User: The target is the chemotaxis protein CheW from Bacillota.

Target sequence: MPVNQYVVFEIEGREFAVDIDSVKTIEKVTEITRVPGTQDFVMGVINLRGEVIPVINTRKRMELEDRGFDSESRIIIINAGDGEVGITADSATEVLSIDRELVDADPEFFGGGNDSYIKGIARLGERIIVILNLERLLELT

Starting minibinder: MSLEEKYNILVLIKNILEQQIEAVKEELKKYKKDDEEYKEYMELLKQLVKQHVKVLKSMEIVKKEIEAQQ

Structure prediction before any mutation:
Amino acid sequence: MPVNQYVVFEIEGREFAVDIDSVKTIEKVTEITRVPGTQDFVMGVINLRGEVIPVINTRKRMELEDRGFDSESRIIIINAGDGEVGITADSATEVLSIDRELVDADPEFFGGGNDSYIKGIARLGERIIVILNLERLLELT
Amino acid sequence: MSLEEKYNILVLIKNILEQQIEAVKEELKKYKKDDEEYKEYMELLKQLVKQHVKVLKSMEIVKKEIEAQQ
């Protein structure tokens, strides 16, 4: 069975996922160093093992209410080549292998509009998991 | 992650770092060199520039990999 692996996380009580190949690691939220003068959703940086990594506030980027962070909050470190960026999550719950047949990613229905953060939808029984469009999330406005 | 997607994400990370670099440069104008805030922001600027260079080099590598598939 052809499957893809995903990191599953929550924003505003909904489940989202990114391909595990995009994820370097998941960290607890530590002190984020504010960079004043950036767009609101560009939160600042964290220091991860001696390197600064920019952090995006996912809730603010999605124009959702920002509730701050608690002990369940995570920063998901996205990796592309030698580039890294963190995105915030309300929680990060698991790694799932999802059968490709359970994912609807038809470009006719997804990826339209500038504000679409949906790359596809996975249906696992009662669970509806939104496959996140990282490129749309990371785009500056 | 396809090579094209990797390149696109690298460009987006570059743009974020550039926004942060410009913001820190503007913030530095508010302080004198002996101020603790100046020293702190200067160190942050150095680290952001270091990451920016890493991303630029990575973009060149990925671009060449894309071209090699031709």

Every structure and binding outcome here comes from computation, with nothing measured. What does M1R do to the binder?

Expert: It is predicted to be deleterious. M1, in the binder's opening loop, rests against target S22. Arginine keeps that contact and hydrogen-bonds to the backbone of target D21 and N79, while binder E5 loses its salt bridge to target K119. This exchange does not clearly explain the decline. The starting design remains the incumbent, the best so far and the basis for the next variant.

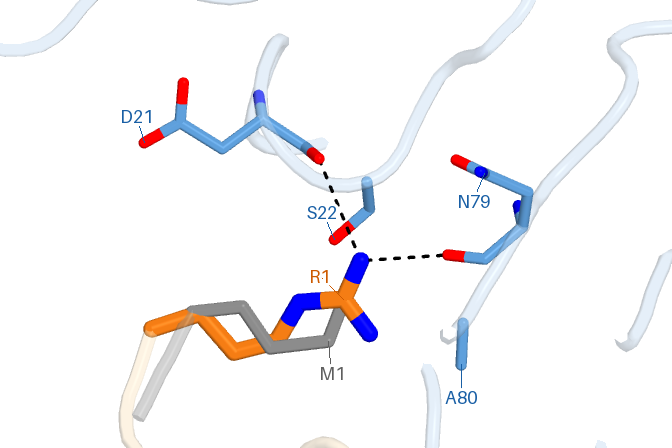
M1R beside target D21, S22, N79 and A80, with the old side chain gray, the new one orange and target residues blue. Here and below, any dashes link polar atoms that lie close in one sampled model; the text goes by what most predictions agree on, which may be fewer bonds.

User: What about I9R, in the first helix?

Expert: By the model, this variant is less likely to bind. I9 lies against target A80. Arginine also reaches target I78, hydrogen-bonds to S22 and pairs with E135, but binder M1 and E5 lose their contacts. A long, charged side chain may unsettle this end of the helix.

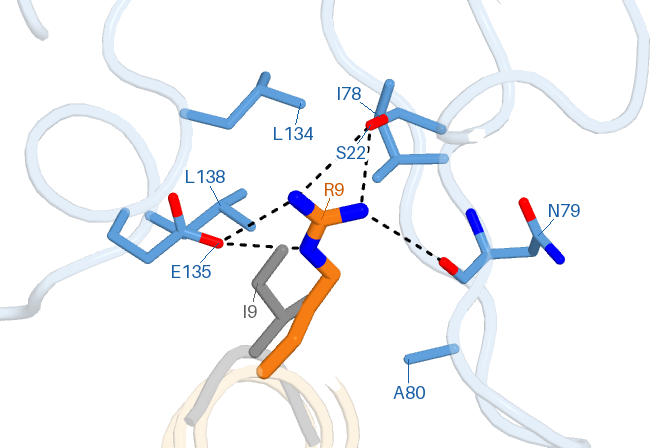
I9R with target S22, I78, A80 and E135.

User: And L48E, K54R and S58D, in the second helix?

Expert: Together they are predicted to be strongly deleterious. R54 preserves the lysine's salt bridge to target E51. D58 keeps the serine's hydrogen bond to the backbone of target D82, but puts like charges together. E48 brings a charge near target V45 and V52, which leucine only grazes. Either acid could be costly.

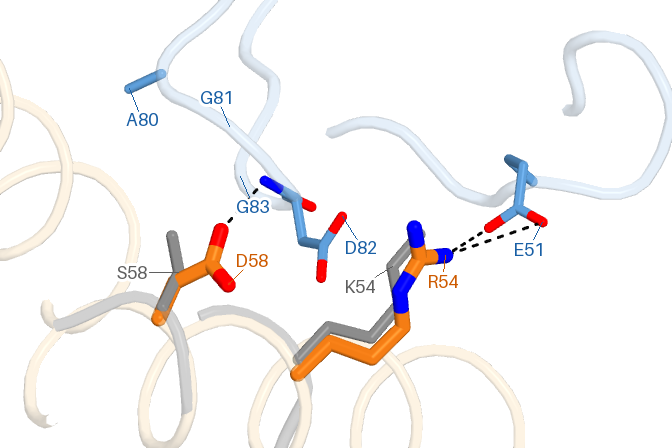
S58D and K54R with target E51 and D82.

User: How does L48I fare?

Expert: It is predicted to be neutral, so the incumbent stays. Isoleucine sits more firmly against target V45, and binder L44 and K54 gain contacts with target T33 and D82. The salt bridge from binder E5 to target K119 disappears, which suggests it is dispensable.

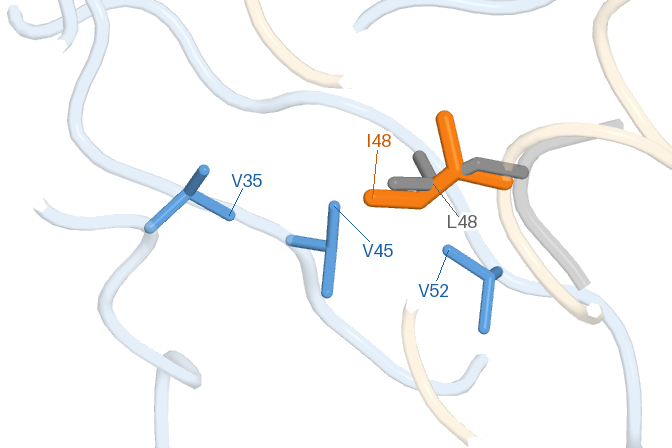
L48I with target V35, V45 and V52.

User: What happens with A23P?

Expert: Binding becomes less likely in the model. A23 touches target G37, and proline adds P36. Proline lacks the backbone amide hydrogen that a helix uses, however, so strain in the first helix probably outweighs the added contact.

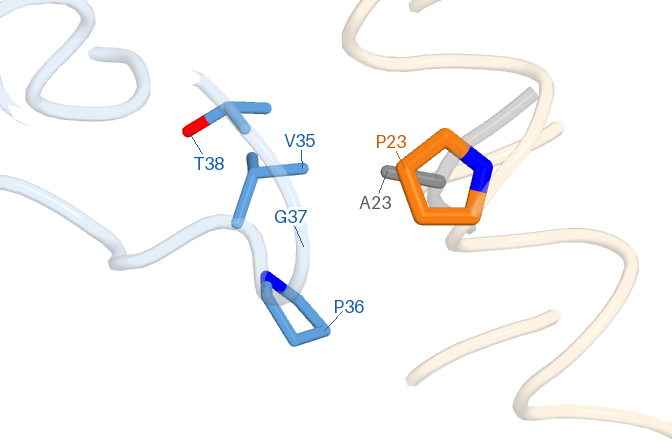
A23P with target P36 and G37.

User: What about K6L, I9A and I16E together?

Expert: The variant is far less likely to bind, and the model cannot place it reliably. In the incumbent, K6 and I9 touch target A80, while I16 sits among target P54, I56 and L140. Burying a charge in that hydrophobic patch is a plausible cause, though the substitutions are not separated.

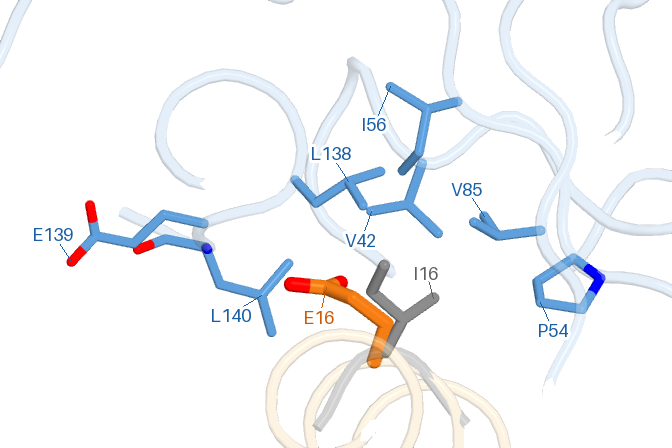
I16E, with the variant laid onto the earlier design's pose, near target P54, I56 and L140.

User: And Q19L, L48G and Q51K?

Expert: The predicted effect is strongly deleterious. L19 still touches target T38 and L140 but loses the glutamine's hydrogen bonds to Q39. G48 has no lasting target contact, and glycine tends to weaken helices. Binder K51 trades contact with target V52 for salt bridges to target E51 and E84, which apparently cannot compensate.

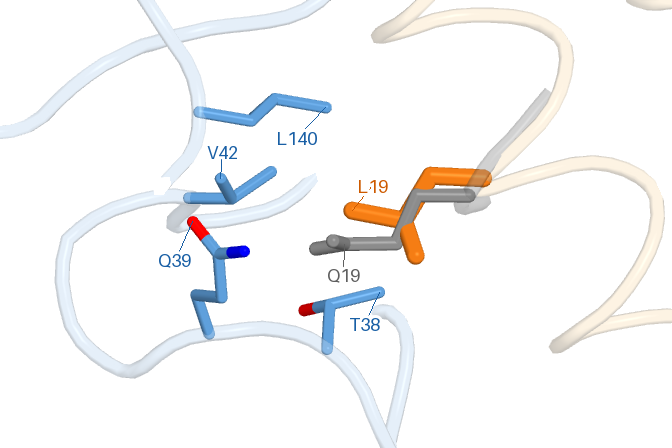
Q19L with target T38, Q39 and L140.

User: What does S58H do by itself?

Expert: It is predicted to be deleterious. Histidine lies against target G81 and D82 but gives up the serine's hydrogen bond to the D82 backbone, although binder Q51 gains one to target E51. This loop may prefer a small, uncharged partner.

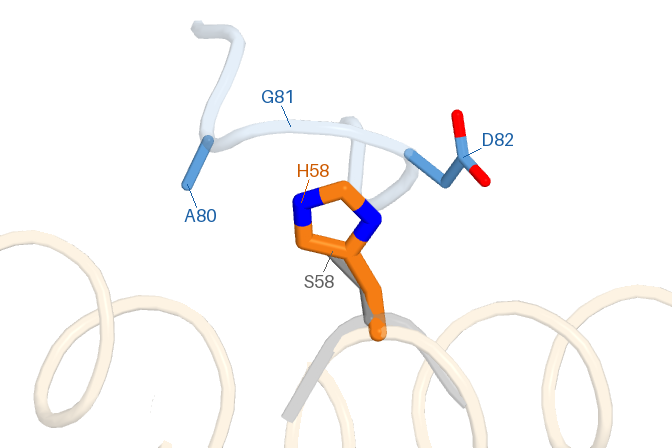
S58H with target G81 and D82.

User: How about Q20L?

Expert: This substitution is predicted to be beneficial, and the variant becomes the incumbent. Q20 touches target V35 and V42 and hydrogen-bonds to the G44 backbone. Leucine gives up the bond but nestles against all of these and P54. Binder V24 and L44 gain contacts with target V35 and V45, while binder A23 and Y41 lose theirs. The hollow is largely nonpolar, which probably makes hydrophobic filling worth more than the hydrogen bond.

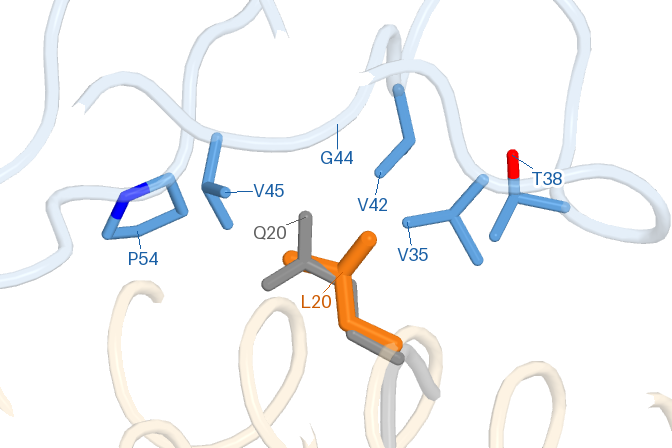
Q20L with target V35, V42, G44 and P54.

User: What about E5K, L12E and H52R?

Expert: The model makes this variant more likely to bind, so all three carry forward into a new incumbent. K5 rests against target E135, removing a clash of like charges there but creating another with K119. E12 keeps the leucine's contacts with target L138 and E139 but leaves E135. Binder position 52 makes no lasting target contact either way. Elsewhere, binder N15, Q51 and K54 gain contacts, and N8 loses its hydrogen bond to target E135. No single substitution can take the credit.

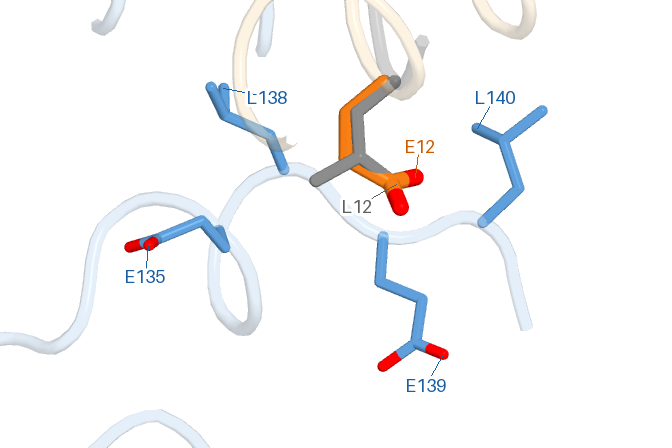
L12E with target E135, L138 and E139.

User: And M1L, I9L and Q19H?

Expert: They are predicted to be neutral together and are not kept. L1 only brushes target D21 and S22, losing a backbone hydrogen bond. L9 retains target A80 and E135 and adds L134. H19 loses the bond to target Q39's side chain but keeps the one to its backbone and reaches V42. Gains and losses may cancel.

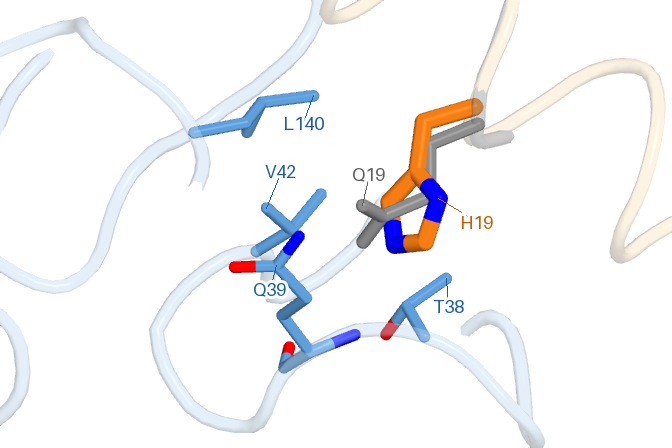
Q19H with target T38, Q39, V42 and L140.

User: What do L10I, I16V and L20Q do?

Expert: They make binding much less likely, by the model. Position 10 still touches target A80, but the shorter V16 no longer reaches target L138. Q20 regains its hydrogen bond to target G44 and loses P54, undoing an earlier predicted gain. Poorer filling of the hydrophobic center is the likely reason.

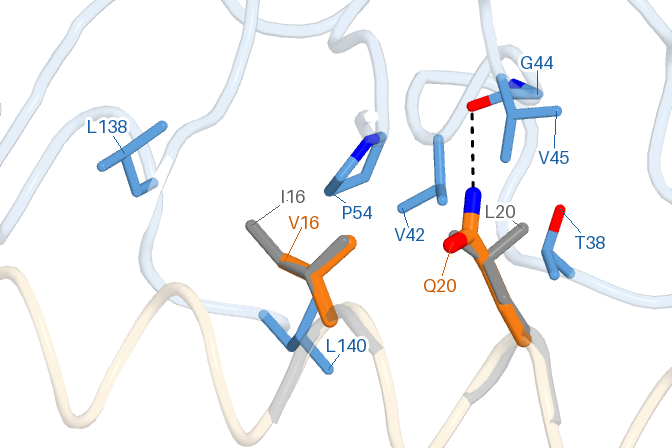
L20Q and I16V with target V42, G44, P54 and L138.

User: What about K6H, L17E and Q19N?

Expert: This set is predicted to be deleterious. H6 stays on target A80 and adds a hydrogen bond to the G81 backbone. E17 scarcely reaches target P54, where leucine makes a nonpolar contact. N19 keeps the bond to target Q39's backbone but loses the one to its side chain. Since the neutral variant with H19 shares that loss, L17E is the likelier cause.

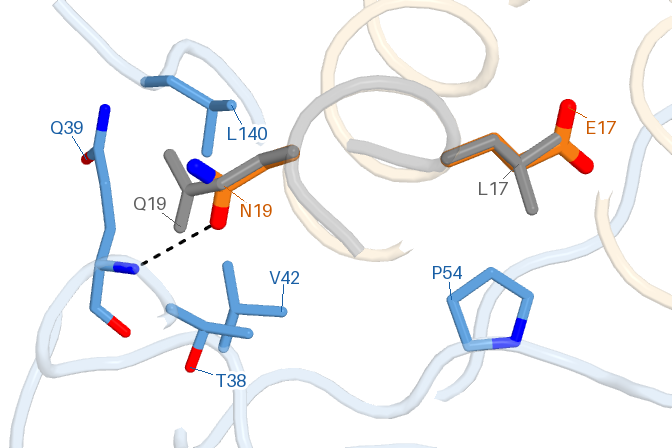
Q19N and L17E with target T38, Q39, P54 and L140.

User: And E12V alone?

Expert: The prediction is neutral, leaving the incumbent unchanged. Valine keeps the contact with target L138 and drops E139, so position 12 does not appear to need a charge.

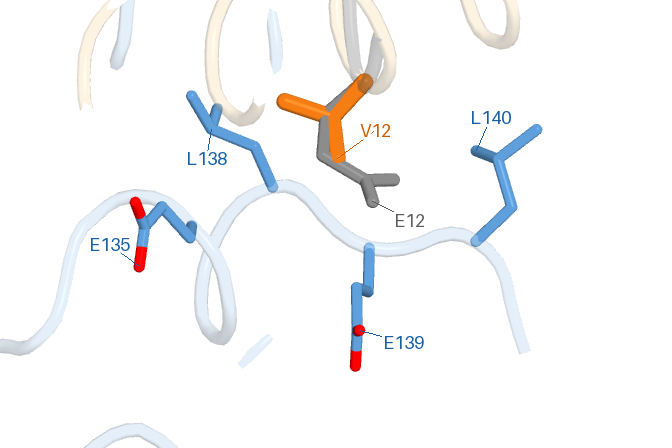
E12V with target L138 and E139.

User: How do K5E, Q19F and L48E fare?

Expert: They are predicted to be strongly deleterious, and no dependable pose emerges. E5 restores the starting residue. Phenylalanine cannot make glutamine's hydrogen bonds to target Q39, and E48 would put a charge near target V45 and V52. Both could contribute, but without a pose this remains inference.

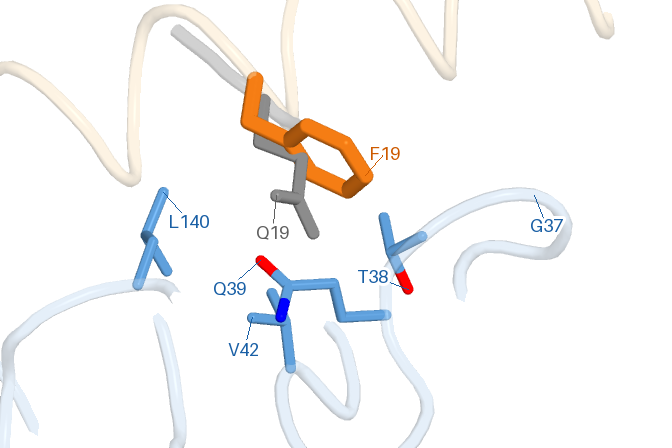
Q19F, with the variant laid onto the earlier design's pose, near target T38, Q39 and L140.

User: What about I13G, L17Y and L48F?

Expert: The modelled chance of binding falls sharply. I13 covers target G83, E84 and V85, whereas glycine only skims V85. Y17 keeps target P54 and hydrogen-bonds to the V52 backbone, and F48 presses against target V45 and V52. Binder I16, L20 and V24 each lose a contact, despite gains elsewhere. The gap at position 13 may matter most, though the aromatic rings could also shift the fit.

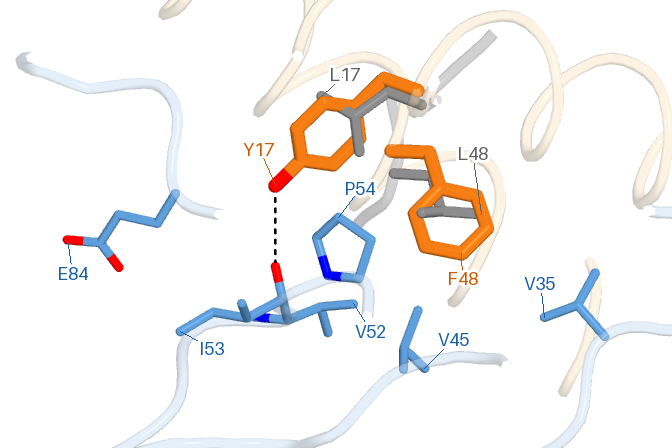
L17Y and L48F with target V45, V52 and P54.

User: And K5Y, L20W and L48Q?

Expert: This combination is predicted to be strongly deleterious. Y5 hydrogen-bonds to the backbone of target L134. W20 spreads onto target R34, T38 and V45 but loses the leucine's contact with P54. Q48 remains at the fringe of target V45 and V52, while binder L44 and Q51 lose contacts. Tryptophan may be too large for the hollow, or a polar residue at 48 may weaken the binder's fold.

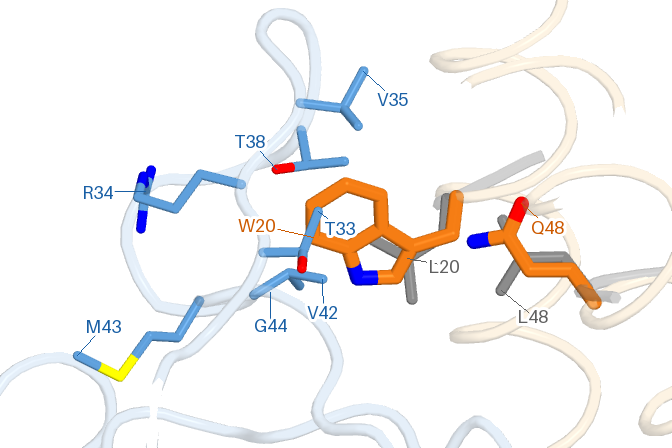
L20W and L48Q with target R34, V35, T38, V42 and G44.

User: What about K6E, E12L and E22D?

Expert: They are predicted to be neutral and are not adopted. E6 keeps target A80 and hydrogen-bonds to the G81 backbone. L12 regains target E135, and binder position 22 stays clear of the target. Binder N8 recovers its hydrogen bond, while I9, N15 and I16 each lose a contact. Position 12 again looks tolerant.

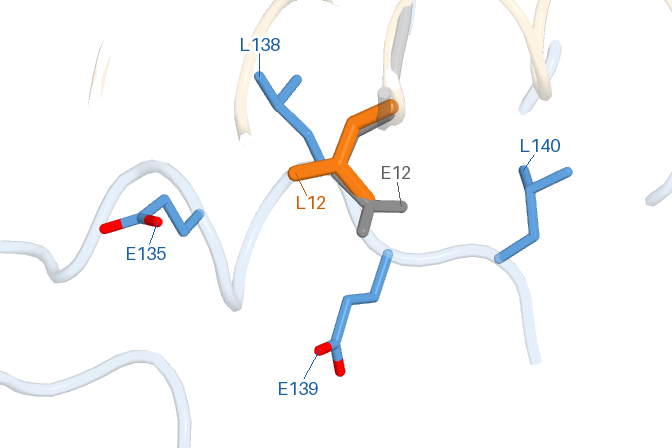
E12L with target E135, L138 and E139.

User: Which design is best overall?

Expert: The incumbent, carrying E5K, L12E, Q20L and H52R, is more likely to bind than the starting design by the model, and its interface is confidently predicted.

Final sequence: MSLEKKYNILVEIKNILEQLIEAVKEELKKYKKDDEEYKEYMELLKQLVKQRVKVLKSMEIVKKEIEAQQ

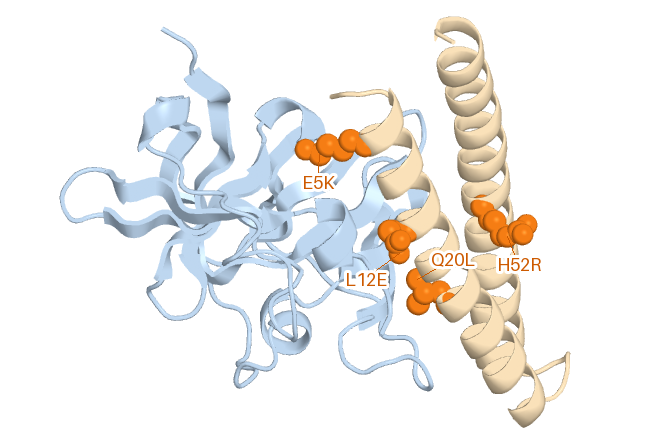
The final complex, with the target pale blue, the binder pale orange and side chains that differ from the start as orange spheres.

User: What does this target want from a binder?

Expert: The predictions favor a first helix with a face of medium-sized hydrophobic side chains. The clearest case is binder L20, against target V35, V42, G44 and P54. Binder I13 on target G83 to V85, I16 among P54, I56, L138 and L140, and L17 on P54 extend that face, though their evidence comes from combined substitutions. Position 9 suits isoleucine or leucine beside target A80.

At the edges, the predictions favor glutamine or histidine at 19 to hydrogen-bond with target Q39, serine at 58 for the target D82 backbone, and leucine or isoleucine at 48 near target V45. Binder K54 pairs with target E51, and position 12 accepts glutamate, valine or leucine.

They disfavor arginine at 1 or 9, proline at 23 and histidine at 58. Less directly, they argue against smaller or charged residues in the hydrophobic face, tryptophan at 20, and acids at 48 or 58. Added salt bridges and hydrogen bonds do not reliably improve predicted binding when they disturb the fit.